Mutating a minibinder against a bacterial ADP-ribosyltransferase

The target is an ADP-ribosyltransferase from Eubacteriales, or possibly one domain of it: MGYRKFAEDNVASWIKRYKKESEKFPNYIKKVISHYCKEDQPQINKYLREGKELNEKQLKYLESLDKALSNKIGEKLIVYRNLKENPFINKLTFTEKGYMSTSLLDGSISAIHNGKYMLKILLPSSCQGFYIDFISQRTGEYELLLKRNTKLKKIAYINQKDRILILCKAECN

The starting design is a 66-residue minibinder: MTVTQRMIDITLEMMVIATGMAEYLQKDGDMNSPDNQRILEDIQELARALYPLLDELFEVDERESQ

Modelled complex:
């Protein structure tokens, strides 16, 4: 089975199924992710990306978040992430030190949706993460949150009218 | 593996090779050369032309996987 590309007309059924299946996971997963979405998202990712030392409270929280996001997605997906800067300058691979926010739909990520670069990521079934829109209550972002240290391998640059699309593949265990 | 899935893998490999050729030429080639400028443009056009094909193959594969 190849990598699934979503459109507006088929993503809703996937989300409904995922939400139902996610009810089998322990309650702490949704609680930790909810806290991340409300309180820690910008700060923890900034510290991780900048290589700053974390205090004991932050390290314990990081362990909880890593554990909460350790579930394999279990299917091959195409996901998207908008960036202002090219992460692959002079290199073939890029490791995202933070928790990578991606979208199931092109152009739906609102945080930096007018950045010059769009990552189109082929995401293997072995990658770890969690679909979080029903937890974050930021509907319309179609957010799949990936466990930190996701490695991407560049495939191609595609010049498009208003952006540069970077086709890449995640390398997961 | 289906024929469609193999064609996806081959198309991806072609795109990686074309990208690598373009980057090699830009790094180690004489880019003041009009011939090398034209070759670079052709390589980049090849990678761009492969993208709509890849997109179509993903859609075919999705339909075949129902």
């Amino acid at each position: 089975m190849g990598y699934r590309k979503f459109a507006e007309d088929n993503v809703a059924s996937w989300i409904k199924r995922y939400k139902k299946e996610s009810e089998k996971f322990p309650n702490y997963i949704k609680k930790v992710i909810s806290h991340y979405c409300k309180e820690d998202q910008p700060q923890i990712n900034k510290y991780l990306r900048e290589g700053k030392e974390l205090n004991e409270k932050q390290l314990k929280y990081l362990e909880s978040l890593d554990k909460a996001l350790s579930n394999k997605i279990g299917e091959k997906l195409i996901v998207y992430r908008n960036l202002k800067e090219n992460p692959f300058i002079n290199k073939l691979t890029f490791t995202e030190k933070g928790y990578m926010s991606t979208s199931l739909l092109d152009g739906s990520i609102s945080a930096i949706h007018n950045g010059k670069y769009m990552l189109k990521i082929l995401l293997p079934s072995s990658c770890q993460g969690f679909y979080i829109d029903f937890i974050s209550q930021r509907t319309g972002e179609y957010e799949l949150l990936l466990k930190r240290n996701t490695k991407l391998k560049k495939i191609a640059y595609i010049n498009q009218k208003d952006r540069i699309l970077i086709l890449c593949k995640a390398e997961c265990n | 593996m289906t024929v469609t899935q193999r064609m996806i893998d081959i198309t991806l490999e072609m795109m990686v090779i074309a990208t690598g050729m373009a980057e090699y030429l830009q790094k180690d080639g004489d880019m003041n050369s009009p011939d090398n400028q034209r070759i670079l443009e052709d390589i980049q056009e090849l990678a761009r032309a492969l993208y709509p094909l890849l997109d179509e193959l993903f859609e075919v594969d999705e339909r075949e996987s129902q």

The site combines strands bearing the target's hydrophobic Ile78, Leu122, Ile155, Ala156, Ile158 and Leu167 with an N-terminal loop running from Met1 to Lys5. The binder meets it with two helices. On the first, Leu12, Met15, Val16 and Thr19 gather around target Ile155, and Glu23 pairs with target Lys154. On the second, Tyr51 and Asp55 reach target Lys120, while Phe58 sits where the loop meets the strands.

All structures and outcomes here are computed, so experiments might tell a different story. Each trial mutates the best design so far, called the incumbent, and is compared with it.

What happens to binding when the binder takes Ala47Lys? It likely falls sharply. Ala47, on the second helix, only grazes target Ile158, and with lysine there the binder has no reliable placement. A long, positively charged side chain may be unwelcome beside this hydrophobic strand.

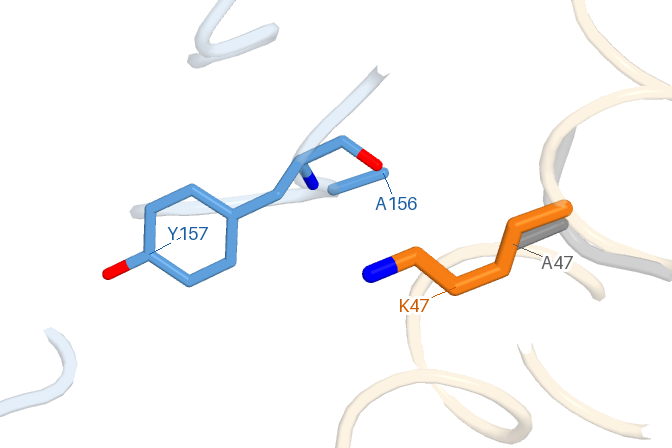
Ala47Lys is overlaid on the incumbent's pose near target Ala156 and Tyr157, with the old side chain gray, the new one orange and target residues blue. Each close-up shows one of several predicted models, with close polar atoms joined by dashes; the text goes by what most predictions agree on, which may be fewer bonds.

Suppose Val16Arg and Glu59Ser go in together. Is binding predicted to drop? Yes, it is. Val16 rests against target Ile155, which the arginine hardly reaches, while position 59 makes no lasting contact in either form. New contacts from binder Met15 to target Ile158 and binder Glu62 to target Arg4 do not make up the difference. Lost hydrophobic packing at position 16 is a plausible cause, though neither mutation is tested alone.

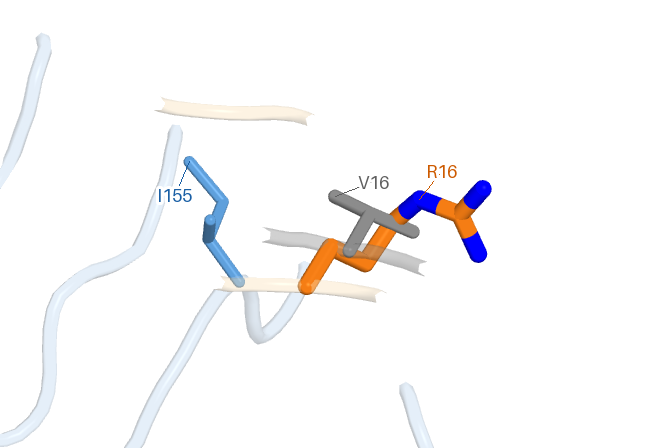
Val16Arg is shown beside target Ile155.

What verdict would you give Leu54Tyr? Strongly unfavourable, with predicted binding far lower. Leu54, on the second helix, just brushes target Leu167, yet the tyrosine variant finds no convincing fit. A light contact need not mean spare room, and the larger ring and its hydroxyl may be hard to accommodate.

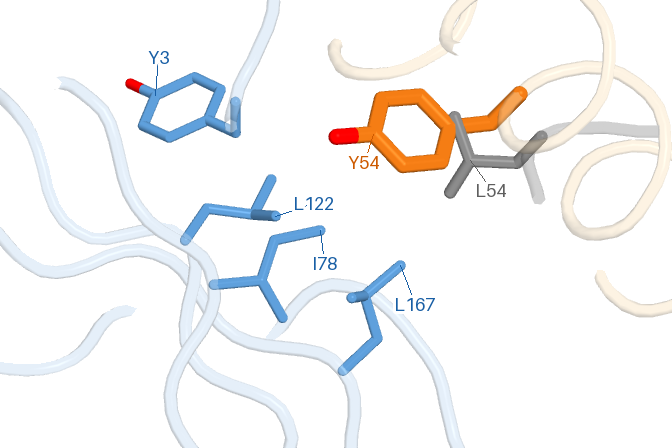
Leu54Tyr is shown with target Tyr3, Ile78, Leu122 and Leu167.

Stronger or weaker: which describes binding with Leu12Phe? Much weaker, by prediction. Leu12 nestles against target Leu122 and Ile155, whereas phenylalanine leaves the arrangement of the complex uncertain. Both side chains are hydrophobic, which suggests that size and shape matter here.

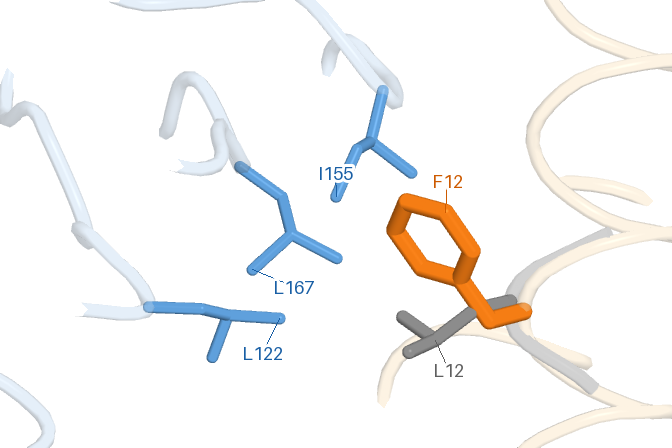
Leu12Phe is overlaid on the incumbent's pose beside target Leu122, Ile155 and Leu167.

How does binding respond to Ala47Arg with Phe58Tyr? It likely drops a long way. In the incumbent, Ala47 skims target Ile158 and Phe58 lies against target Tyr3, Ile78 and Leu122, but the variant cannot be placed with confidence. Arginine repeats the positive charge tried at position 47, and tyrosine brings a hydroxyl into largely nonpolar surroundings. Either could be responsible.

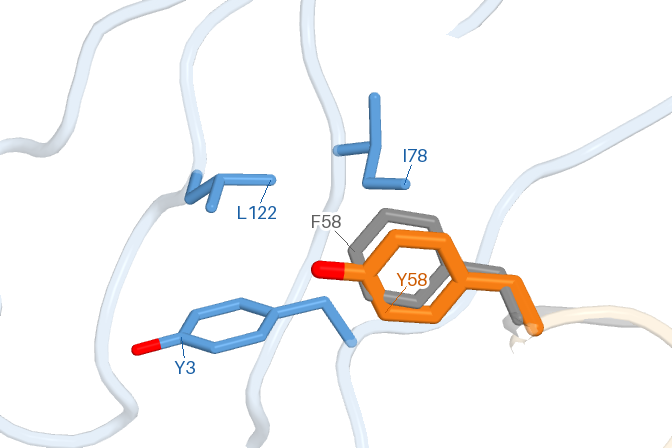
Phe58Tyr is overlaid on the incumbent's pose among target Tyr3, Ile78 and Leu122.

Assume Gln5Phe and Ser65Gln are introduced. Is binding expected to fall? Yes, steeply. The original residues lie near opposite ends of the binder chain, and both touch target Met1. With both enlarged, no dependable complex emerges. Crowding of the target's N-terminus is possible, but these contacts do not readily explain so large a loss.

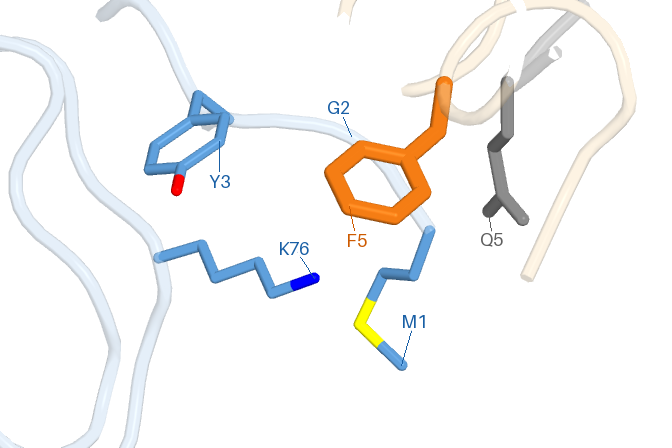
Gln5Phe is shown with target Met1, Gly2, Tyr3 and Lys76.

How would you judge Glu23Asp with Leu54Arg? Unfavourable, with a large fall in predicted binding. Glu23 forms a salt bridge with target Lys154 and Leu54 lies at the edge of target Leu167, while the variant has no clear binding position. The shorter aspartate may struggle to reach the lysine, and arginine may bury a charge. This trial cannot separate the two.

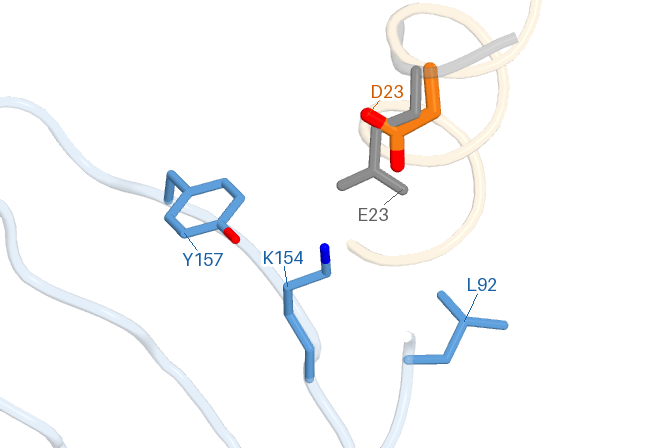
Glu23Asp is overlaid on the incumbent's pose near target Leu92, Lys154 and Tyr157.

Is binding stronger or weaker with Phe58Arg? The prediction is far weaker. The ring that fits among target Tyr3, Ile78 and Leu122 gives way to a flexible, charged chain, and the binder's placement becomes doubtful. As a single mutation, this points to a need for hydrophobic packing at position 58.

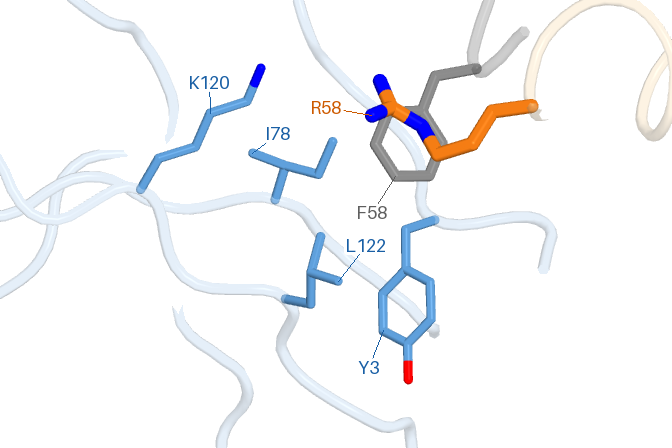
Phe58Arg is shown with target Tyr3, Ile78, Lys120 and Leu122.

What becomes of binding with Met15Val and Tyr51Ala? It likely goes down a great deal. Met15 spans target Ile155, Ala156 and Leu167, while Tyr51 hydrogen bonds to target Lys120 and leans on Ile158 and Leu165. Shortening both leaves no trustworthy complex, perhaps because packing and a polar link go at once. The loss cannot be assigned to either alone.

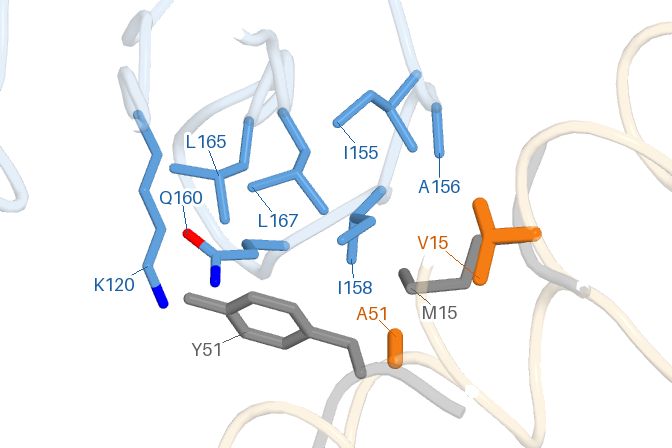
Met15Val and Tyr51Ala are shown with target residues including Lys120, Ile155, Ala156, Ile158, Leu165 and Leu167.

If Phe58Val and Ser65Met are made together, is binding predicted to drop? Yes, by a wide margin. The incumbent sets Phe58 against target Tyr3, Ile78 and Leu122 and Ser65 against target Met1, but the variant's fit is unresolved. Valine is hydrophobic yet probably too short to stand in for the ring, although the methionine may also contribute.

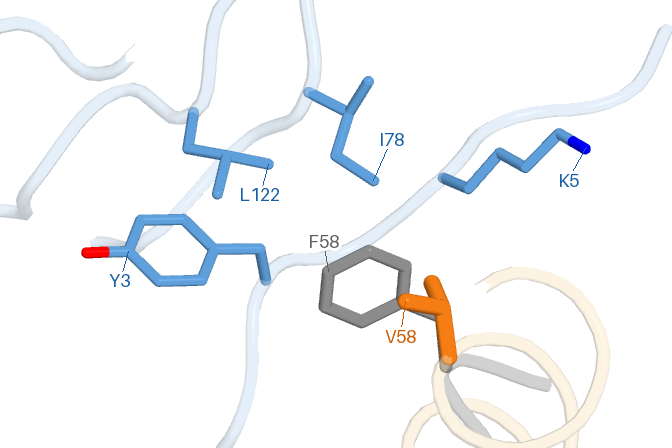
Phe58Val is overlaid on the incumbent's pose beside target Tyr3, Lys5, Ile78 and Leu122.

What is the verdict on Thr19Trp? Very unfavourable, as modelled binding plunges. Thr19 hydrogen bonds to the backbone of target Ile155 and sits against Ala156. With tryptophan, no reliable orientation appears. The mutation removes the hydroxyl and presumably forces a bulky ring into a place where helix and strand run close together.

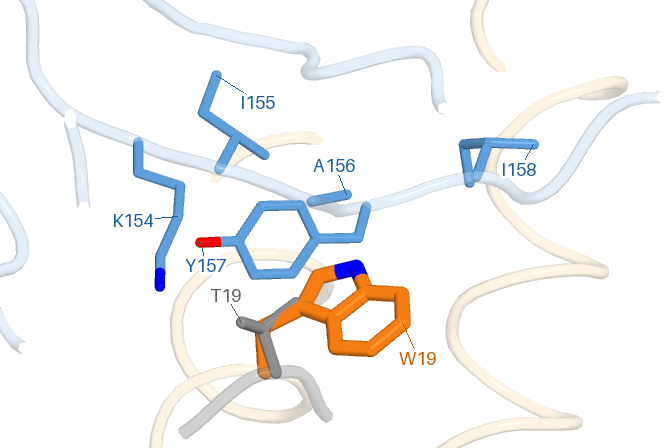
Thr19Trp is shown along the target strand from Lys154 to Ile158.

Which word suits binding with Met7Leu and Ala47Gln, stronger or weaker? Stronger, by prediction, and the pair is carried forward in a new incumbent. Position 7, on the first helix, has no persistent target contact before or after. Position 47 trades a glancing contact with target Ile158 for similarly light ones with Ile155 and Ala156. That does little to explain the gain, and neither mutation can claim it alone. Still, a tolerated glutamine suggests that lysine's trouble here involved charge more than simply outgrowing alanine.

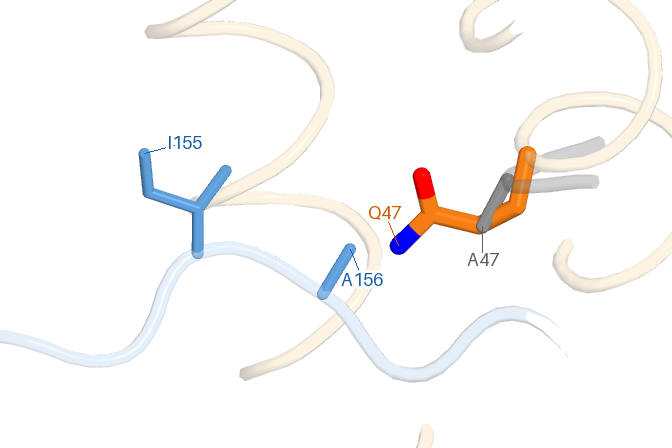
Ala47Gln is shown beside target Ile155 and Ala156.

What happens to binding in the Glu62Asn variant? It likely goes up, and this design becomes the incumbent. Glu62, late in the second helix, makes a salt bridge with target Arg4, whereas asparagine hydrogen bonds to the backbone of target Tyr3. Exposed salt bridges often contribute little because water competes for both charges, so a short, neutral amide may hold this loop more effectively.

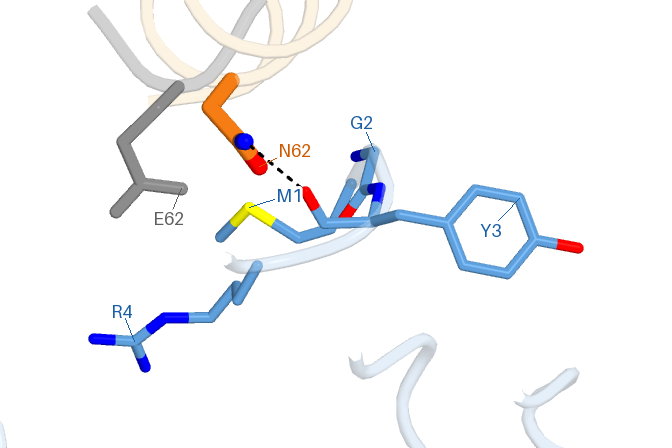
Glu62Asn is shown with target Met1, Gly2, Tyr3 and Arg4.

Suppose Thr19Phe is introduced. Is binding expected to drop? Yes, severely. Phenylalanine cannot reproduce threonine's side-chain hydrogen bond to the backbone of target Ile155, and the variant has no well-defined place on the target. As with tryptophan, the cause could be the missing hydroxyl, added bulk beside target Ala156, or both.

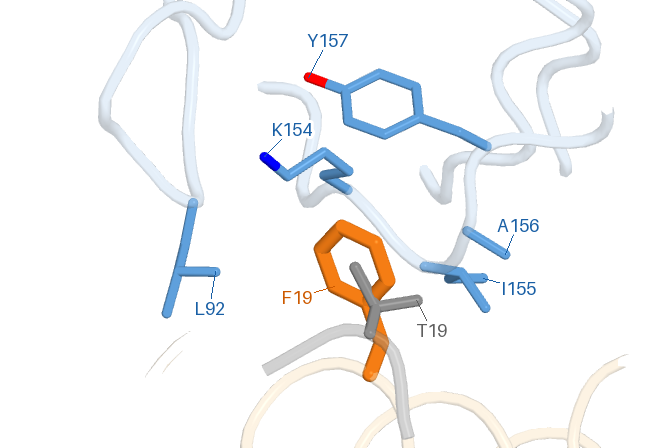
Thr19Phe is shown with target Leu92, Lys154, Ile155, Ala156 and Tyr157.

What verdict does Tyr51Asn earn? Strongly favourable, with a large rise in predicted binding that makes it the incumbent. Asparagine keeps the hydrogen bond to target Lys120 and the contact with Ile158, while giving up the ring's packing against Lys120 and Leu165. Elsewhere, binder Met15 gains target Ile158, binder Gln44 meets target Asn159 and hydrogen bonds to its backbone, and binder Leu12 loses target Leu122. The smaller residue may let the helices settle differently while preserving a polar link that the alanine tried earlier could not supply.

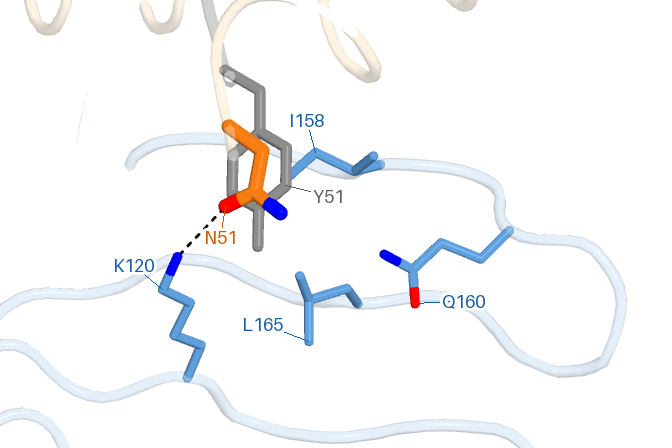
Tyr51Asn is shown with target Lys120, Ile158, Gln160 and Leu165.

Does Phe58Trp make binding stronger or weaker? Weaker, according to the prediction, so phenylalanine stays. Both rings touch target Gly2, Tyr3, Ile78 and Leu122, but other contacts shift. Binder Gln47 gains a hydrogen bond to the backbone of target Tyr157, while binder Gln44 loses its bond to target Asn159. Binder Arg48 leaves target Ile158 and comes near the like charge of target Lys161, and binder Asp61 stops packing against target Met1. The larger ring seems to fit at the cost of nudging the second helix.

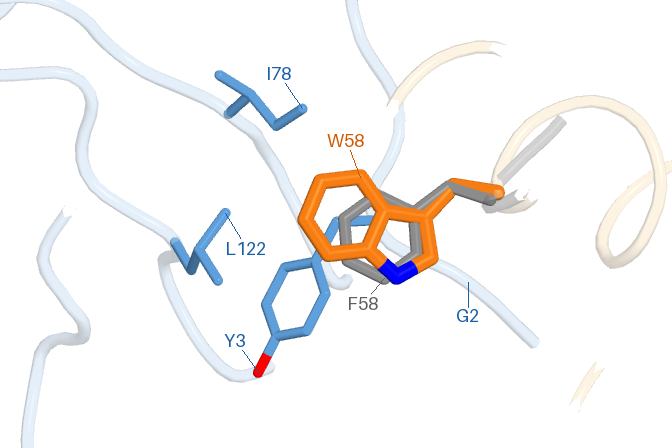
Phe58Trp is shown among target Gly2, Tyr3, Ile78 and Leu122.

The best design overall carries Met7Leu, Ala47Gln, Tyr51Asn and Glu62Asn, and is predicted to bind far better than the start: MTVTQRLIDITLEMMVIATGMAEYLQKDGDMNSPDNQRILEDIQELQRALNPLLDELFEVDNRESQ

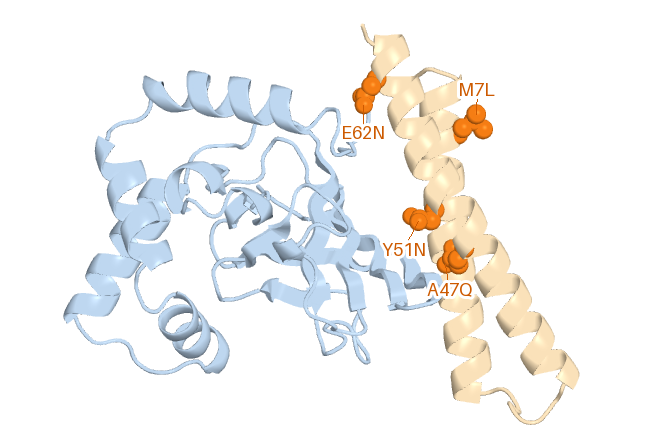
The final complex is shown with the target pale blue, the binder pale orange and the side chains that differ from the start as orange spheres.

For this target, the predictions favour closely sized hydrophobic residues surrounded by polar links. On the binder's first helix, that means Leu12, Met15 and Val16 over the target's Ile155, Ala156, Ile158 and Leu167. Beside them, the small Thr19 hydrogen bonds to the backbone of target Ile155 and Tyr157, and Glu23 pairs with target Lys154.

On the second helix, they favour phenylalanine at position 58 and retain leucine at 54, with the acidic Asp55, never varied here, bridging target Lys5 and Lys120. The clearest predicted gains come from compact amides: Asn51 for target Lys120, and Asn62 for the loop backbone, which it meets at target Gly2 in the final complex. Binder Gln44 and Arg48 hold the backbone of target Asn159, and the neutral Gln47 rests on target Ile158.

The predictions argue against aromatic bulk at binder positions 12, 19 and 54, against enlarging the ring at 58, and against positive charge at 47 and 58. Paired mutations cast less certain doubt on arginine at 16 or 54, on valine at 58, and on trimming 15 and 51 together to small nonpolar side chains.